# Binding a heavy-metal-associated domain

A cysteine in a loop, the first of a CxxC motif, was the most distinctive residue of this site. The target was a bacterial heavy-metal-associated domain-containing protein, or possibly a single domain of it, and the binder was a 91-residue minibinder.

Target sequence: MTTTTLNVPDISCGHCKSSIEGAVSELSGVDKVEVHIDAKTVELSFDDSALSMDTIVEAIEGQGYEVAAS

Starting binder: SMALMRKKREAQRQLMRLARQYREAAFRALPDRKREEIAESFFDLKVGFLAELKRKLAEQRSEGEVEALVRELAPKLERQAAEVVERIAAQ

Predicted structure:
């Protein structure tokens, strides 16, 4: 299990949280996804042998949110 | 091709970054009491624009066509963002 936090500055409301959490939670290998609206972050736990970070980022970007580089 | 698919992803990122920039400009231009309405209106704008963008990107067969699409859609996004700001400001 890999635990990490992504910065997603485009998060601004509850719709953003629902959109991101819905898309990421559908991926096989995700254990936890939680959006923190005030912090503009996505907290993740996932199996990095089964699921790549690139796939998670693509799911978030597919909802229209840019994931900031570190 | 891999290069074409990468170009399409870059185009989407570019236009979504632009939409965020317009939302942030709206936050600066309008009263603080409107912040929730601005956030909701730009969310709705982004959802609709993204659906159109994805559909049109799927039709592009070259990097040049993708570049031309960005040049077409960026002014459209600007106009739509301005309309949101005008509508909120009129309230």
């Amino acid at each position: 299990m890999t635990t990490t936090t992504l910065n997603v500055p485009d998060i601004s409301c509850g719709h953003c949280k629902s959109s991101i959490e819905g898309a990421v939670s559908e991926l096989s290998g995700v254990d936890k996804v939680e959006v923190h609206i005030d912090a503009k972050t996505v907290e993740l736990s996932f199996d990095d042998s089964a699921l790549s970070m690139d796939t998670i980022v693509e799911a978030i970007e597919g909802q229209g949110y840019e994931v900031a580089a570190s | 091709s891999m290069a074409l698919m990468r170009k399409k992803r870059e185009a989407q990122r570019q236009l979504m970054r632009l939409a965020r920039q317009y939302r942030e400009a709206a936050f600066r231009a309008l009263p603080d009491r409107k912040r929730e309405e601005i956030a909701e209106s730009f969310f709705d704008l982004k959802v609709g624009f993204l659906a159109e963008l994805k559909r049109k990107l799927a039709e592009q067969r070259s990097e040049g066509e993708v570049e031309a699409l960005v040049r077409e859609l960026a002014p459209k996004l600007e106009r739509q963002a301005a309309e949101v700001v005008e509508r909120i400001a009129a309230q």

On the target, that cysteine, C13, shared its loop with P9, D10 and S12, just ahead of a helix bearing H15, C16 and S19. Another helix carried the acidic D54, E58 and E61 and led into a loop containing G64, Y65 and E66. All structures and binding changes were computed rather than measured, and reflect how a model judged each variant's interface.

## Around the cysteine motif

The binder mutation F27Y left predicted binding essentially unchanged. The starting design could not be placed reliably on the target, and in the mutant, the tyrosine on helix 1 only grazed the target's S12. The starting design remained the running best.

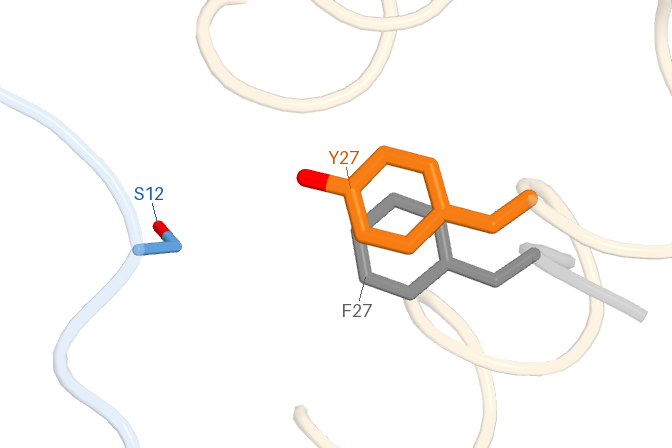
F27Y near the target's S12, with the old side chain in gray, the new one in orange and the target's residues in blue. These views use one predicted model apiece and draw its polar contacts as dashes; the text follows the consensus of the predictions, so the two can differ.

With F43L, on binder helix 2, predicted binding was reduced. Neither version settled into a trustworthy position, so no contact could explain the cost of trading the aromatic ring for a smaller, branched side chain. Phenylalanine stayed.

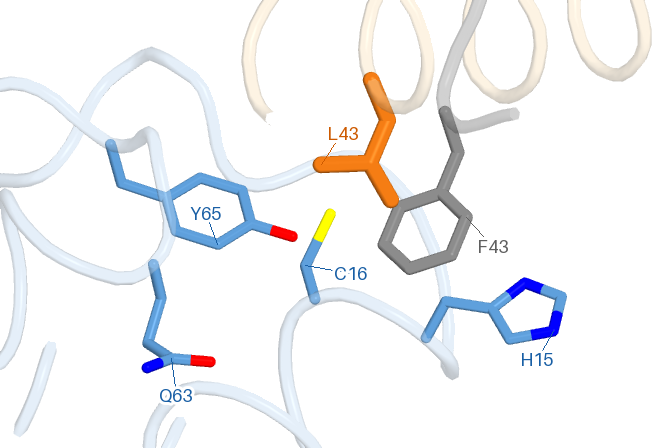
F43L with the target's H15, C16, Q63 and Y65.

The helix 1 mutant R20F was expected to be a stronger binder and became the running best. The complex now had a well-defined arrangement, with F20 resting against the target's P9 and D10. A flat, nonpolar ring probably suited the proline surface better than a flexible, charged arginine had.

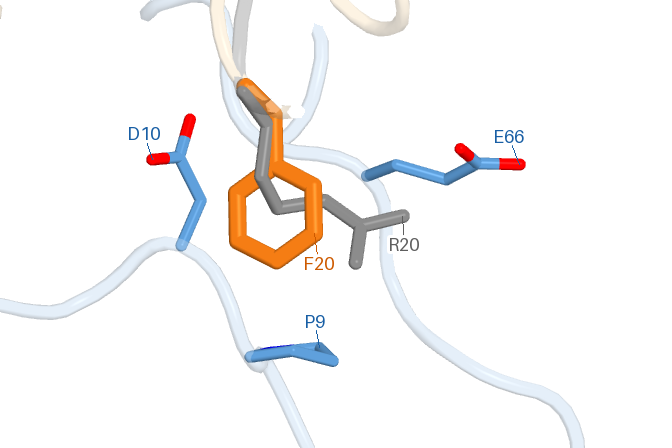
R20F with the target's P9, D10 and E66.

M5R, near the beginning of helix 1, made little difference to predicted binding and was not kept. Neither side chain touched the target consistently. Elsewhere, binder R23 lost its salt bridge to target D10 and binder F43 its packing against target C16, at no evident cost.

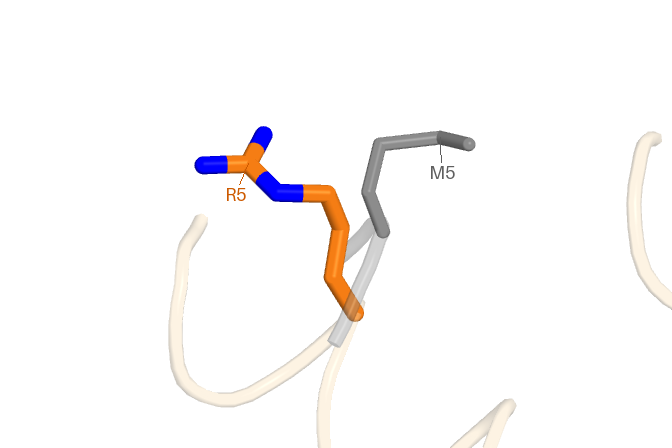
M5R, with no target residue near enough to draw.

## Beside the target's D10

R23V, on helix 1, sharply reduced predicted binding. The arginine had lain against target D10, forming a salt bridge with it and hydrogen bonds to its backbone and to target S12. With valine, the binder had no dependable placement, plausibly because a short hydrocarbon side chain could supply neither the charge nor the hydrogen bonds.

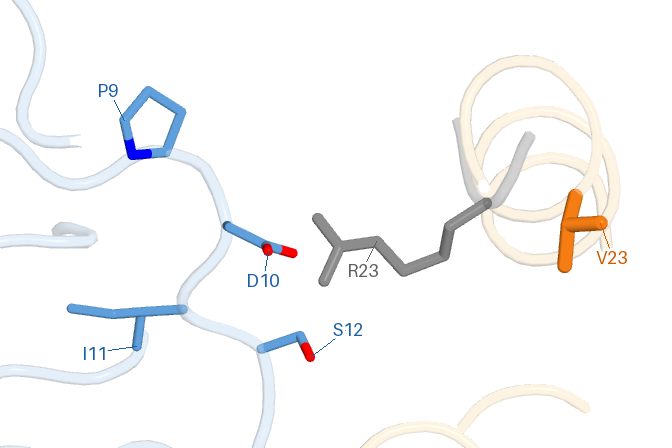
R23V laid onto the earlier design's pose, beside target residues P9 to S12.

The helix 2 mutant K46Y was expected to be a much weaker binder. The lysine had linked two target loops, pairing with the charge of D10 while touching G64 and hydrogen bonding to its backbone. The tyrosine mutant could not be positioned with confidence, which suggested that a bulky, neutral ring was a poor substitute for that link.

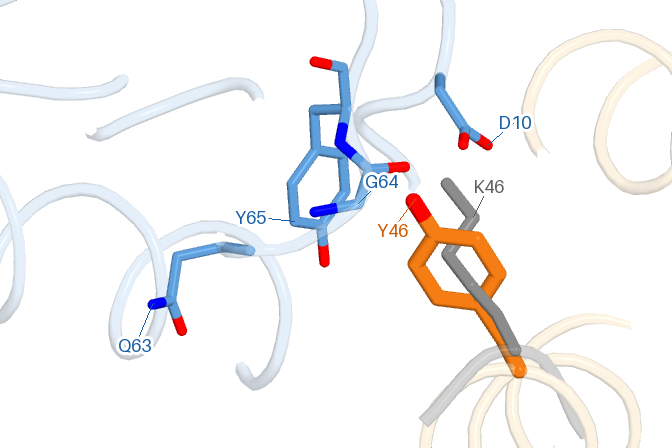
K46Y laid onto the earlier design's pose, with the target's D10, Q63, G64 and Y65.

R23K greatly improved predicted binding and joined R20F in the running best. Lysine preserved the salt bridge to target D10 and the hydrogen bonds to its backbone and to S12. It gave up arginine's packing against D10, but also no longer sat close to the positive charge of target K40. Its compact charged tip may have fitted the loop with less repulsion.

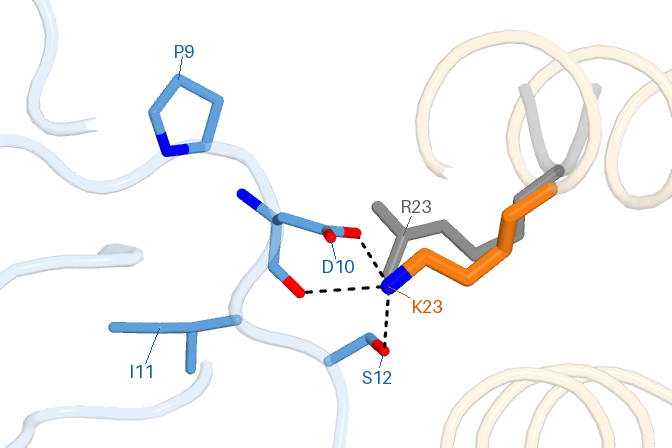
R23K beside the target's P9, D10, I11 and S12.

## Along the binder's helices

When M5R was tried on this new running best, predicted binding stayed about the same. Position 5 again made no lasting contact as either methionine or arginine, leaving the added charge without a partner on the target. The mutation was set aside.

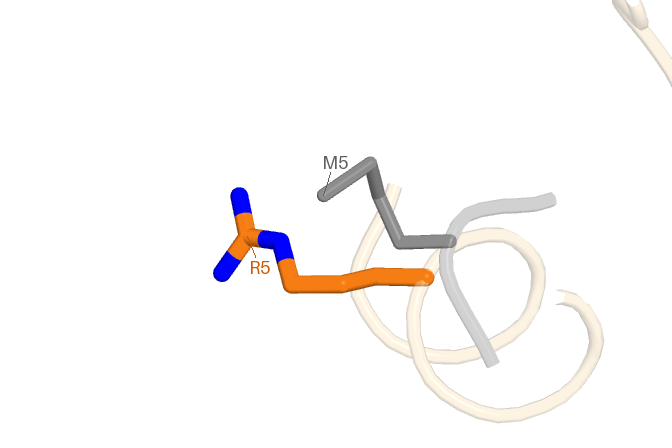
M5R on the binder, with no target residue within drawing range.

L18Q, on helix 1, caused a large drop in predicted binding. The leucine had made no steady contact with the target, yet the mutant lost its reliable placement, so the contacts did not explain the result. One possibility was that leucine supported the binder's own fold in a way that polar glutamine could not.

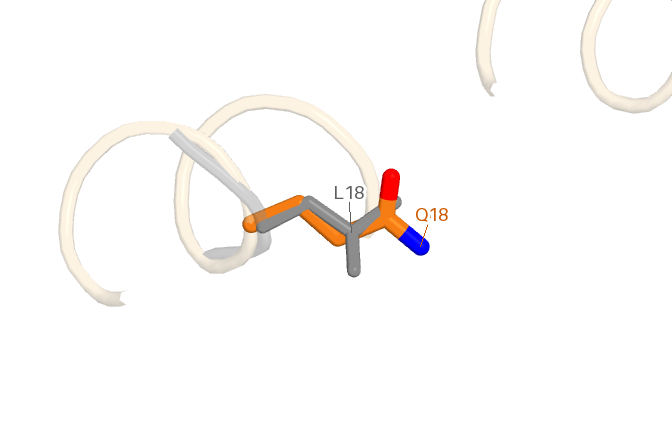
L18Q laid onto the earlier design's pose, with no target residue close enough to show.

A repeat of F27Y left predicted binding about level with the running best. Both rings merely brushed the target's S12, and the extra hydroxyl apparently found nothing useful to do. Phenylalanine was retained.

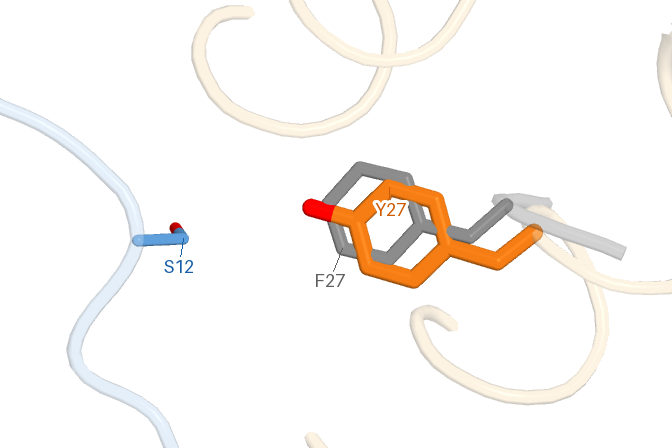
F27Y next to the target's S12.

F43L, made in the running best, was expected to give a far weaker binder. This time the phenylalanine's role was visible: it lay across H15, C16 and S19 of the target helix. Leucine left the binder's position uncertain. Although also hydrophobic, it probably could not cover that surface as the broad ring did, consistent with its earlier result.

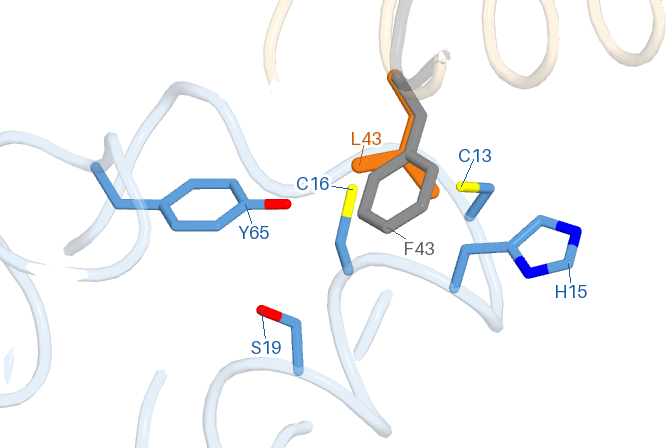
F43L laid onto the earlier design's pose, with the target's C13, H15, C16, S19 and Y65.

## The acidic helix and the neighbouring loops

After R9K, on helix 1, predicted binding was effectively unchanged. Arginine had packed against target E58 and formed salt bridges with E58 and E61, whereas lysine held only the bridge to E58. A positive charge near this acidic helix seemed to be enough, and the running best kept its arginine.

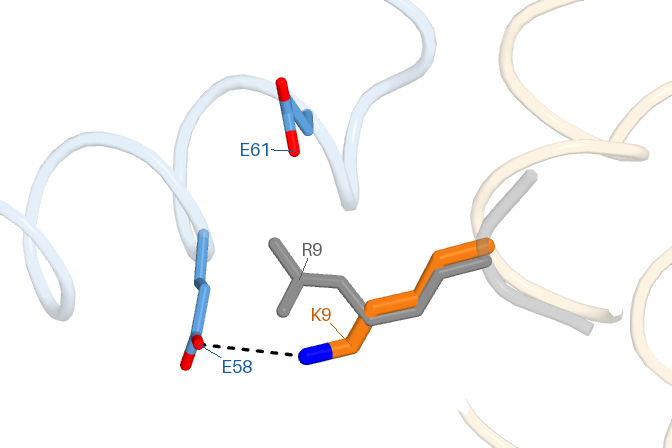
R9K with the target's E58 and E61.

The double mutant carrying M5R and A19L was expected to be a stronger binder, and both mutations entered the running best. Neither helix 1 position touched the target consistently before or after, so their contacts offered no explanation. M5R alone had been neutral, which pointed to A19L or to the combination. Leucine might have firmed up the binder's own packing, but it was never tried separately.

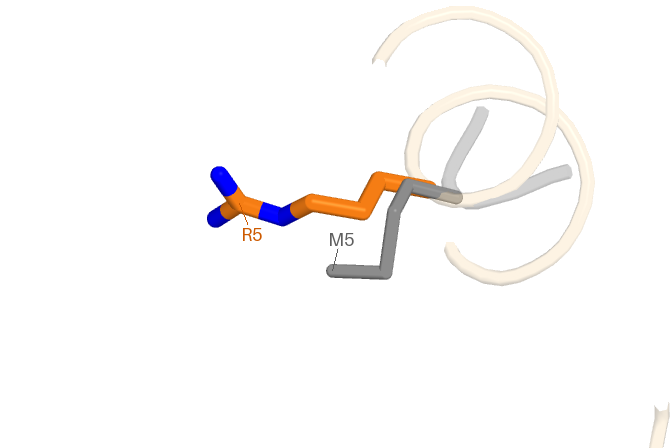
M5R from the double mutant, with no target residue close enough to draw.

The reversal K23R reduced predicted binding, so lysine stayed. Arginine kept the hydrogen bonds to the target's D10 backbone and S12 but lacked the salt bridge. Farther away, binder R9 lost its hold on target D54 and E58. New contacts from binder F20, A39 and K46 to target Y65, C13 and the Q63 backbone, respectively, apparently did not compensate. Arginine showed no close approach to target K40 here, so overall fit seemed a better explanation of lysine's advantage than repulsion alone.

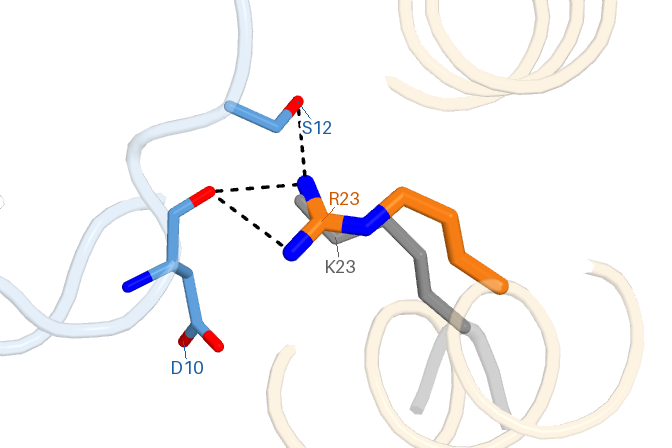
K23R beside the target's D10 and S12.

Predicted binding fell steeply with M16Q, on helix 1. Glutamine lay against target G64 just as methionine had, but binder R9 lost its salt bridges to target D54 and E58, along with its packing against E58. A polar amide may have sat less comfortably on the glycine, disturbing contacts farther along the helix.

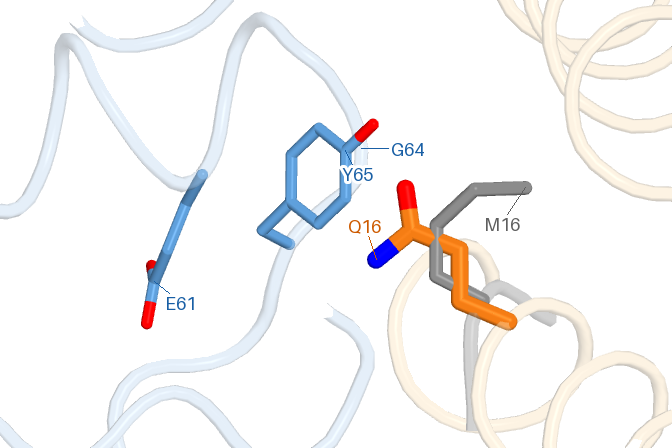
M16Q with the target's E61, G64 and Y65.

The mutant combining R9Y and M16H was expected to be a much weaker binder. R9 had formed salt bridges with target D54, E58 and E61, and M16 had covered target G64; with both replaced, no convincing arrangement emerged. Lost charge pairing and a poor fit for histidine were both plausible causes, but their effects could not be separated.

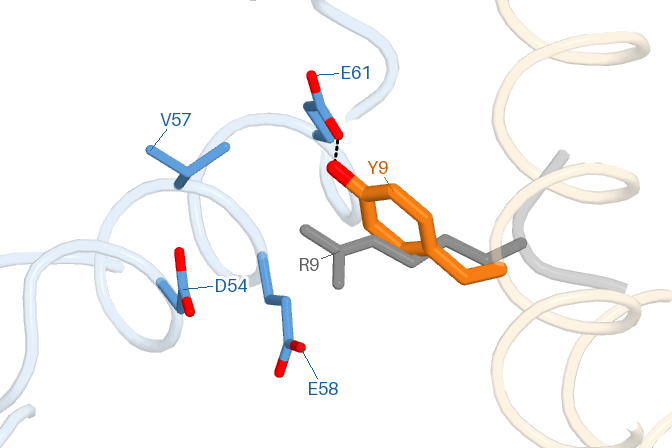
R9Y from the double mutant, with the target's D54, V57, E58 and E61.

## The whole interface

The best design overall carried M5R, A19L, R20F and R23K. Its interface was modelled with confidence, and it was expected to be a far stronger binder than the starting design.

Final binder: SMALRRKKREAQRQLMRLLFQYKEAAFRALPDRKREEIAESFFDLKVGFLAELKRKLAEQRSEGEVEALVRELAPKLERQAAEVVERIAAQ

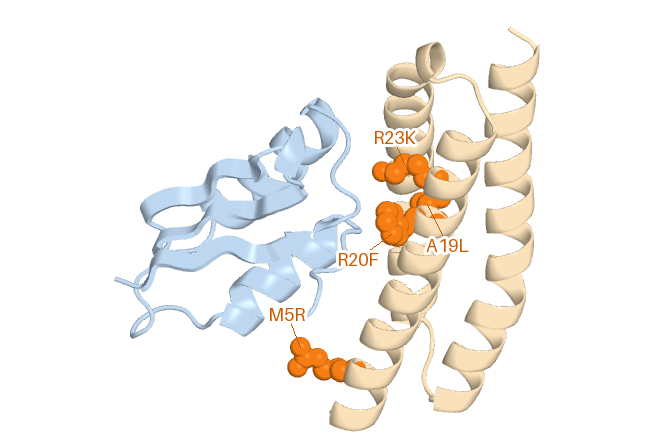
The final complex, with the target in pale blue, the binder in pale orange and the side chains that differ from the start as orange spheres.

The predictions favored a binder that met the target's acidic residues with positive charge. Lysine was preferred at binder position 23, beside target D10 and S12, and at position 46, between target D10 and G64. At position 9, facing the acidic helix, either arginine or lysine served. They also favored nonpolar packing around these charges: phenylalanine at position 20 against target P9 and D10, phenylalanine at 43 across target H15, C16 and S19, and methionine at 16 over target G64. Away from direct contact, leucine was favored at position 18 and, alongside R5, at 19.

The changes to avoid in the binder, by these predictions, were valine or arginine at 23, tyrosine at 46, leucine at 43, glutamine at 16 or 18, and the pairing of tyrosine at 9 with histidine at 16.